The target is a DUF4180 domain-containing protein from Oscillospiraceae.

Target sequence: MVNIEIKENVAIVRPARPIADSKDALDVIHSVRFQTGRNNMLLERGAFVPEMFDLSTGVVTQVLKAFVDEKMRLAIVGDLYDCYQSSMRDVIFTCNRSNQVSFWETEAEGLAWLNKR

Starting binder sequence: SKEEFVEELERRLIRRYRRYMDRAEEEKDEDDEDDEEEYDEIVNEGLSNLLEALMIIQELRKELNQ

Folding the sequences together gives this model.
């Protein structure tokens, strides 16, 4: 079960359980698309298991690939300080160059990015 | 160690891909709609390829830890 708030063309989603792998990501993607018809999703950092933000666990790779493959644009928002101190820094910089997935510190930044496209 | 090797491989892959994106962005004209669409296609395909490569590395990491 997911809680979905719509702001313009963006679905702001709060999953009932933290997203931990590609199956969880696909379930959320398909549910949001079915319920709202939106292809732009905003998730808070807390929507994911903590392992998401440690590249060596492989969680971020699985999750992001699900969003990219399903063509669901994603903005992840939250405190990124620890990510900038780790290998996640390069992942964030690379993703933020794309039009598919991105990381921001605030919801306003994430919404602005999603609404540009 | 094996884990240190895998971590270094991941870092090099990500940075190499980032350099390709930097070059593509330097040549993009943001006022030219055709250049912007072509850039998006390059970046989207490249991101998908990078993620698939990282998934392969993660599979190797699991095998090394068995």
């Amino acid at each position: 079960m997911v809680n979905i708030e719509i702001k313009e063309n963006v679905a702001i989603v709060r999953p009932a359980r933290p997203i931990a792998d590609s199956k969880d990501a696909l379930d959320v993607i398909h549910s949001v698309r079915f319920q709202t018809g939106r292809n732009n999703m905003l998730l808070e950092r807390g929507a994911f298991v903590p392992e998401m933000f440690d590249l060596s666990t492989g969680v971020v790779t699985q999750v992001l690939k699900a969003f990219v493959d399903e063509k669901m644009r994603l903005a992840i928002v939250g405190d990124l300080y620890d990510c900038y101190q780790s290998s996640m820094r390069d992942v964030i910089f690379t993703c933020n160059r794309s039009n598919q997935v991105s990381f921001w510190e605030t919801e306003a930044e994430g919404l602005a990015w999603l609404n540009k496209r | 160690s094996k884990e240190e090797f895998v971590e270094e491989l991941e870092r090099r892959l990500i940075r190499r891909y980032r350099r390709y994106m930097d070059r593509a962005e330097e040549e993009k004209d943001e006022d030219d709609e055709d250049d912007e669409e072509e850039y998006d296609e390059i970046v989207n395909e490249g991101l998908s390829n990078l993620l698939e490569a990282l998934m392969i590395i993660q599979e190797l990491r699991k095998e090394l830890n068995q």

All structures and binding outcomes here are computed; none has been measured.

## Round 1: Q58D

Q: The starting design is our reference, the best so far. Its Gln58, in helix 2, hydrogen-bonds to the backbone of target Thr57 and rests against Gly58. What does Q58D do to predicted binding?

A: Essentially nothing, so the reference stays. The shorter aspartate only grazes target Leu55, Gly58 and Thr61, suggesting that the hydrogen bond is dispensable.

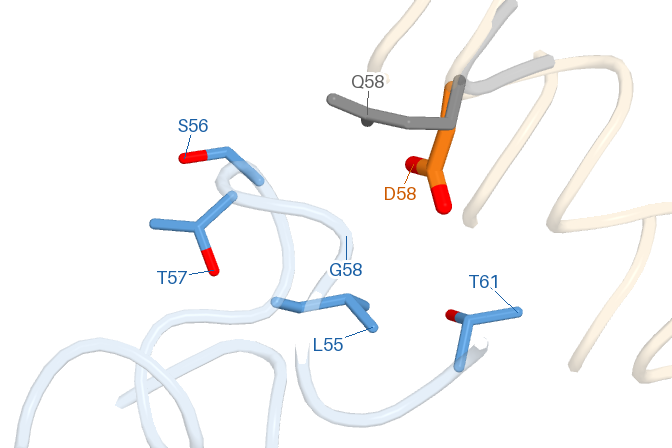
Q58D beside target Thr57, Gly58 and Thr61, with the old side chain gray, the new one orange and target residues blue. The close-ups each come from a single predicted structure, whose polar contacts are dashed; the text follows the consensus of the predictions, so the two can differ.

## Round 2: I14V

Q: Binder Ile14, in helix 1, lies against target Asp90. How does I14V stack up against the reference?

A: It is predicted to come out ahead and becomes the reference. Valine touches both Asp90 and Val91, while binder Arg18 gains packing against Asp90 and binder Leu50 against Thr94. Trimming one carbon may let the binder seat better on this target helix, although some contacts elsewhere are lost.

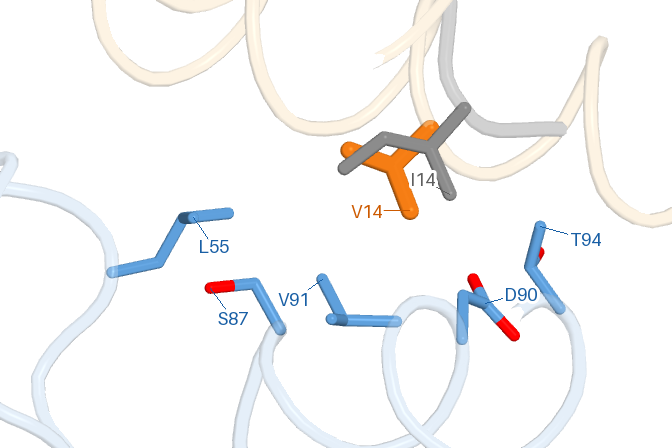
I14V near target Asp90 and Val91.

## Round 3: N44Q/E52L

Q: In helix 2, Asn44 hydrogen-bonds to the backbone of target Asn99 and touches Gln100, while Glu52 forms a salt bridge with target Lys65. How does N44Q/E52L fare?

A: Far worse, by prediction. Gln44 still touches Gln100 but bonds to the backbone of Val68 instead, and Leu52 meets Lys65 without a complementary charge. Either change could be costly; the pair cannot tell us which.

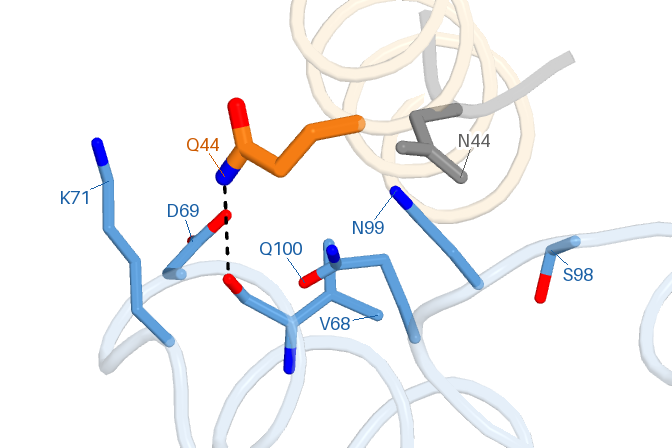
N44Q among target Val68, Asn99 and Gln100.

## Round 4: L54F

Q: Leu54, in helix 2, sits against target Thr61. Is L54F an upgrade?

A: No, it is a predicted downgrade. The ring keeps Thr61 and reaches target Leu55, but binder Val14 loses Val91 and binder Arg18 loses its packing against Asp90. The added bulk may unsettle helix 1.

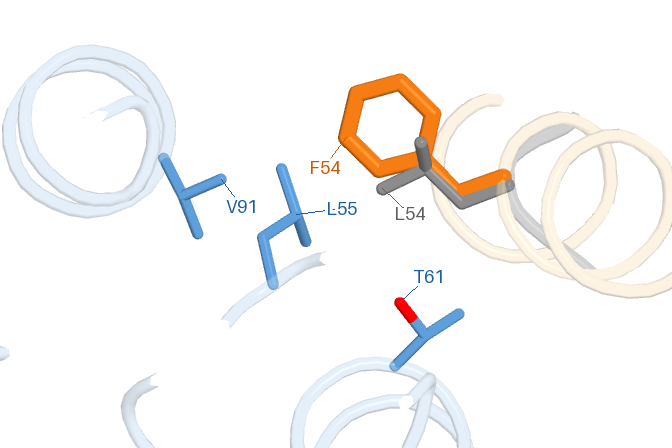
L54F beside target Leu55 and Thr61.

## Round 5: R18Y/L47M

Q: Arg18, in helix 1, lies against target Asp90 and Phe93, forming a salt bridge with Asp90 despite the positive Arg89 nearby. Leu47, in helix 2, only brushes the target around Val68, Cys95 and Val101. What follows from R18Y/L47M?

A: Predicted binding becomes much weaker. Tyr18 contacts Phe93, Thr94 and Arg97, with a backbone hydrogen bond to the last, and Met47 reaches Thr94 and Cys95. The new packing may not repay the lost salt bridge, though methionine could share the blame.

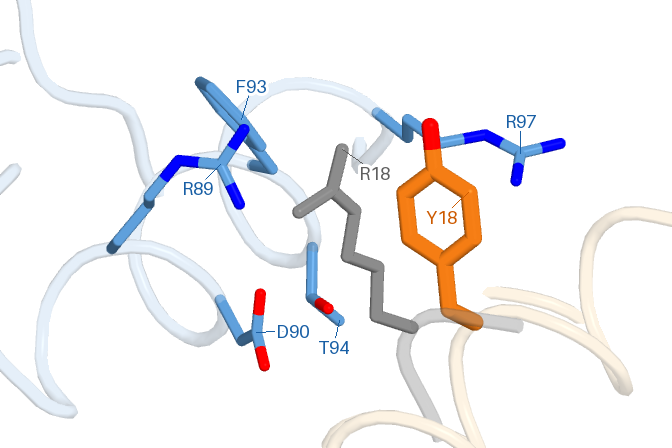
R18Y near target Asp90, Phe93, Thr94 and Arg97.

## Round 6: V43I/N44H

Q: In helix 2, Val43 touches target Ser98, and Asn44 holds the Asn99 backbone and touches Gln100. Where does V43I/N44H stand against the reference?

A: Far behind, in the prediction. Ile43 keeps Ser98, while His44 leans on Val68, Lys71 and Gln100 without the backbone bond. Two larger side chains may crowd this target loop, and again a poor result accompanies the loss of that bond.

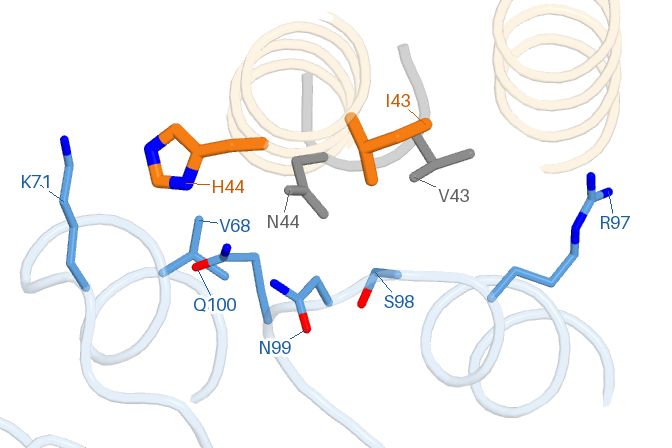
V43I/N44H near target Val68, Lys71, Ser98, Asn99 and Gln100.

## Round 7: E52K/M55N

Q: In helix 2, Glu52 pairs with target Lys65 and Met55 rests on target Thr61. How does E52K/M55N fare?

A: About equally in predicted binding, so it is not kept. Lys52 hardly reaches Lys65, and Asn55 only skims Thr61 and Lys65. Since even a charge reversal is tolerated, the salt bridge seems to matter little, which turns suspicion in round 3 toward N44Q.

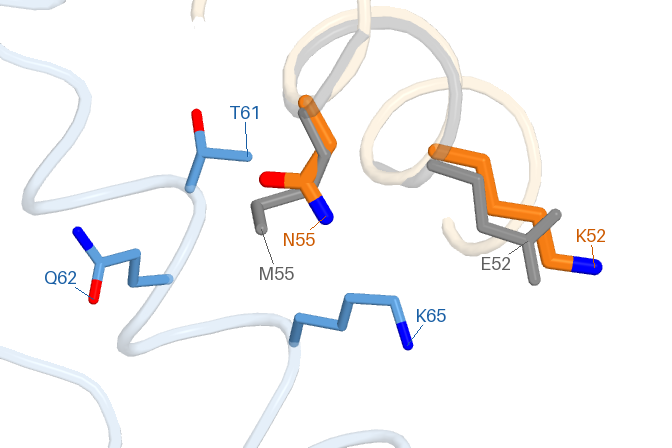
E52K/M55N beside target Thr61 and Lys65.

## Round 8: L51F

Q: Leu51, in helix 2, nestles among target Thr61, Leu64, Lys65 and Val68. Is L51F an improvement?

A: No, it is a large predicted downgrade. Phenylalanine touches the same four residues, but binder Arg18 loses its packing against Asp90 and Phe93. Leucine probably fills this largely nonpolar spot already, so a rigid ring may disturb the fit elsewhere.

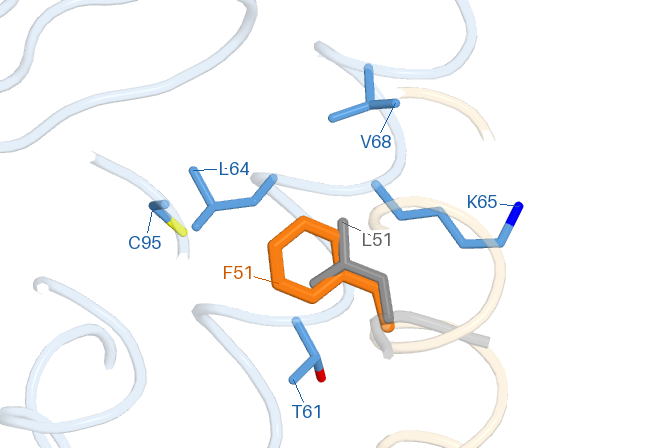
L51F among target Thr61, Leu64, Lys65 and Val68.

## Round 9: L50Q/R61T

Q: In helix 2, Leu50 rests on target Thr94, and Arg61 lies against target Ser56 and hydrogen-bonds to its backbone. What consequence does L50Q/R61T have?

A: Binding is expected to become much weaker. Neither new residue keeps a steady contact, and the binder shifts on the target. Polar glutamine replaces poorly the greasy leucine, and threonine lacks arginine's reach, so either may have removed an anchor.

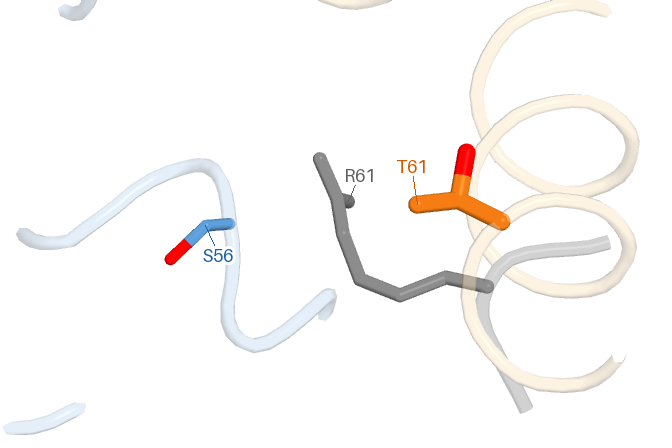
R61T near target Ser56.

## Round 10: D22E/V43A

Q: Asp22, in helix 1, forms a salt bridge with target Arg97, and Val43, in helix 2, touches target Ser98. How does D22E/V43A compare with the reference?

A: It is computed to be ahead and becomes the reference. Glu22 keeps the bridge, Ala43 just grazes Arg97 and Ser98, and binder Arg15 gains packing against Asp90. A longer acid or more room beside the loop could help; the two are not tested separately.

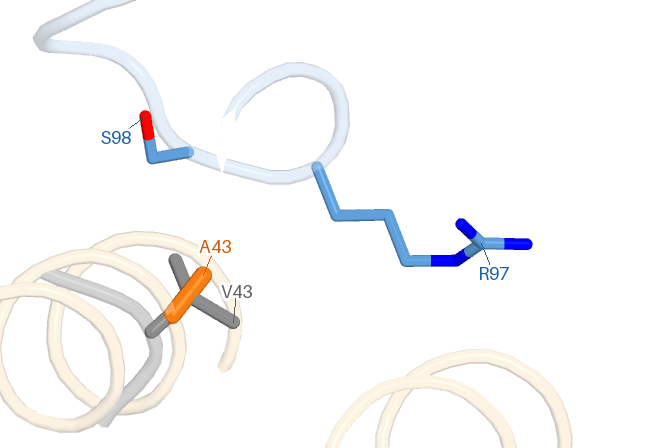
V43A beside target Arg97 and Ser98.

## Round 11: D40Y/Q58D

Q: In helix 2, Asp40 now forms a salt bridge with target Arg117, and Gln58 touches target Gly58. How does D40Y/Q58D fare?

A: Better, by prediction, and both swaps carry forward. Tyr40 lies against Ser98 and Asn99, binder Asn44 gains another hydrogen bond to Asn99, and Asp58 makes only glancing contact. Q58D alone was neutral in an earlier background, so the ring's broad contact with the loop is the likelier cause.

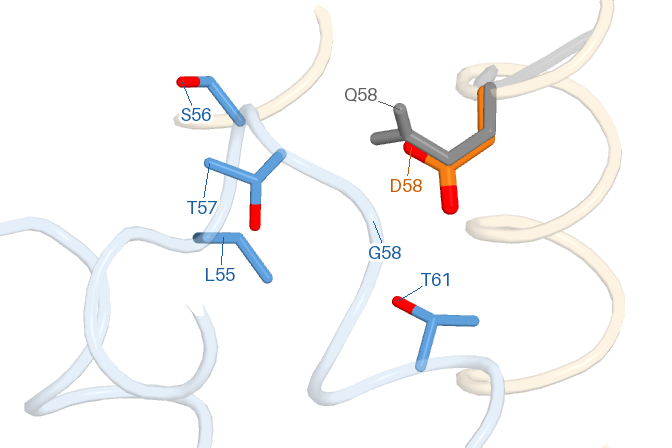
Q58D near target Ser56, Gly58 and Thr61.

## Round 12: Y20F

Q: Tyr20, in helix 1, makes no lasting contact with the target. Is Y20F an upgrade?

A: No, more of a predicted sidegrade, and the reference stays. Phenylalanine also stays clear, so removing the hydroxyl presumably changes nothing the target feels.

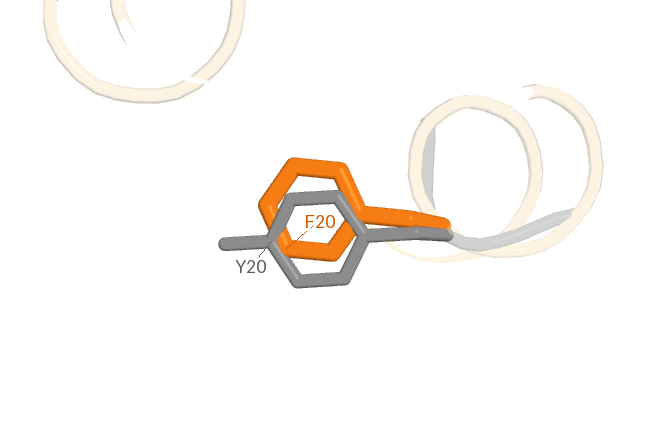
Y20F, with no target residue close enough to draw.

## Round 13: N49D/K62R

Q: Neither Asn49 nor Lys62, both in helix 2, steadily touches the target. What effect does N49D/K62R have?

A: Predicted binding is about unchanged, and the swaps are dropped. Both new residues remain off the interface, where the extra negative charge apparently matters little.

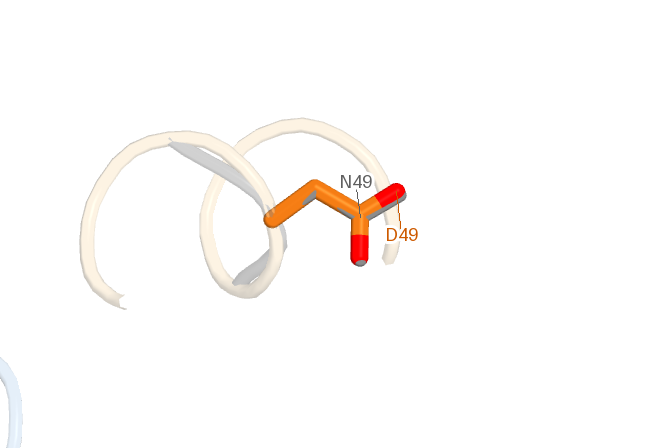
N49D, with no target residue near enough to show.

## Round 14: E26R/E63K

Q: Glu26 in helix 1 and Glu63 in helix 2 have no stable target partners. How does E26R/E63K stack up?

A: Roughly level in the prediction, so the reference holds. Neither new residue finds a partner, suggesting that charge at these distant positions has little influence.

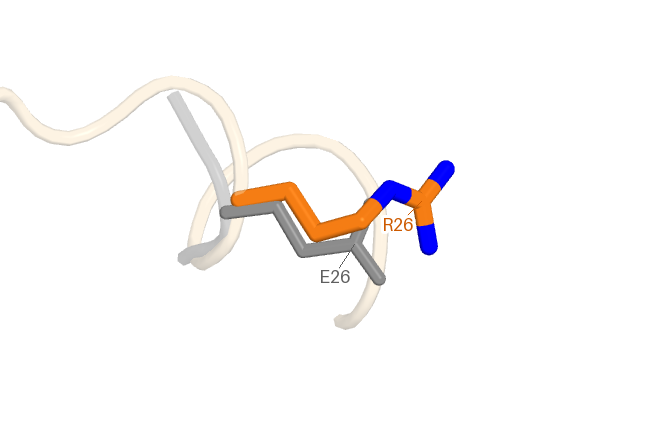
E26R, with no target residue within drawing range.

## Round 15: E10M/Y40S

Q: Glu10, in helix 1, touches target Leu55, and Tyr40, in helix 2, covers target Ser98 and Asn99. How does E10M/Y40S fare?

A: It is predicted to fare worse. Met10 contacts Leu55 and Ser56, but Ser40 scarcely reaches Asn99, and binder Tyr39 loses its hydrogen bond to the Arg97 backbone. Losing the ring is a plausible cause that fits round 11, though Met10 may contribute.

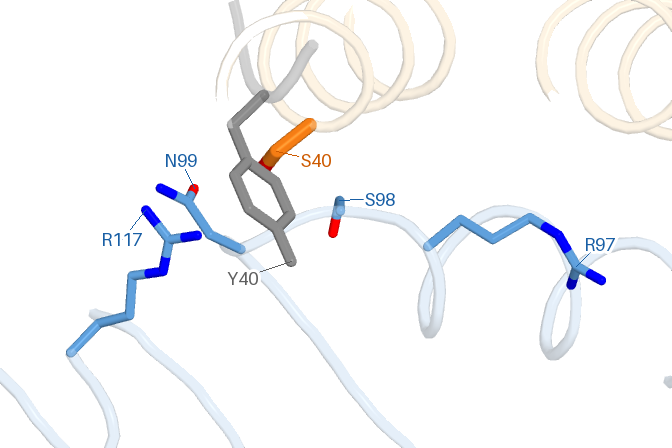
Y40S near target Arg97, Ser98 and Asn99.

## Round 16: R18N/L47S

Q: In helix 1, Arg18 pairs with target Asp90 and lies against Phe93; in helix 2, Leu47 now touches target Val101. Is R18N/L47S an upgrade?

A: No, the predicted downgrade is large. Asn18 hydrogen-bonds to Asp90 and Arg97, and Ser47 to Gln100, but binder Arg15 also loses its salt bridge with Asp90. Small polar groups seem poor substitutes for charge pairing and packing. As in round 5, positions 18 and 47 change together, so their effects stay entangled.

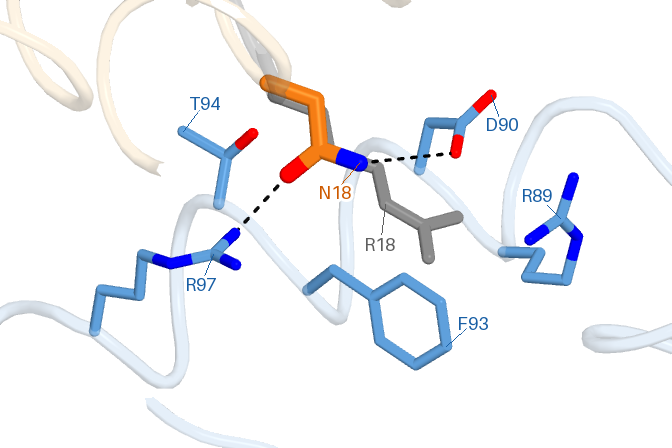
R18N near target Asp90, Phe93 and Arg97.

## Round 17: N44D/E52S

Q: In helix 2, Asn44 hydrogen-bonds to target Asn99, including its backbone, and touches Gln100, while Glu52 pairs with target Lys65. What does N44D/E52S do to binding?

A: Little or nothing, by prediction, and the reference stays. Asp44 keeps the backbone bond and adds a bond to Gln100, while Ser52 hardly touches Lys65. Aspartate matches asparagine's size, which may let it hold the loop as glutamine and histidine do not.

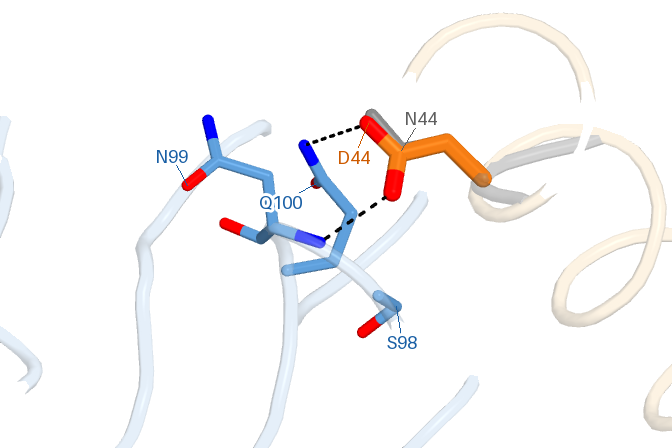
N44D beside target Asn99 and Gln100.

## What the target wants

The best design comes from round 11. It carries I14V/D22E/D40Y/V43A/Q58D and is predicted to bind far better than the start, with a confidently modelled interface.

Final binder sequence: SKEEFVEELERRLVRRYRRYMERAEEEKDEDDEDDEEEYYEIANEGLSNLLEALMIIDELRKELNQ

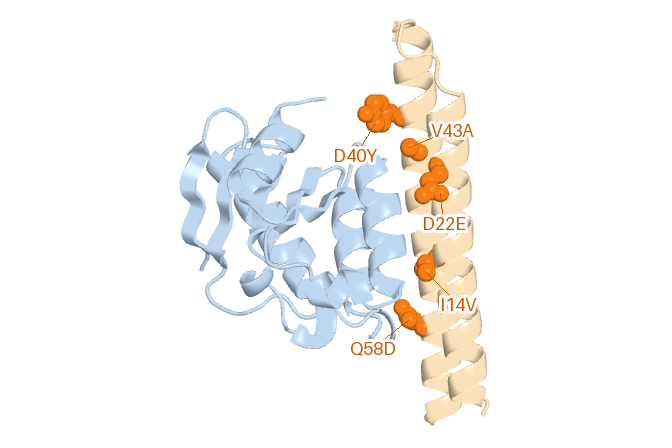
The final complex, with the target pale blue, the binder pale orange and side chains that differ from the start as orange spheres.

On helix 1, the predictions favor a compact valine at binder position 14, against target Asp90 and Val91, with Arg15 and Arg18 pairing with Asp90. Binder Met21 and Glu25 also meet target Arg97, though neither is tested.

On helix 2, facing the target loop from Ser98 to Gln100, they favor tyrosine at binder position 40, a small residue at 43, and a short hydrogen-bonding asparagine or aspartate at 44. They also favor keeping the leucines at 47, 50, 51 and 54, and the long Arg61 that reaches target Ser56. Of these helix 2 preferences, only those at 51 and 54 rest on single swaps.

Binder positions 52, 55 and 58 appear tolerant, as do the off-interface positions 20, 26, 49, 62 and 63. The predictions argue against phenylalanine at 51 or 54 and, less certainly, against enlarging 43 and 44, giving up Arg18, or making Leu47 or Leu50 polar.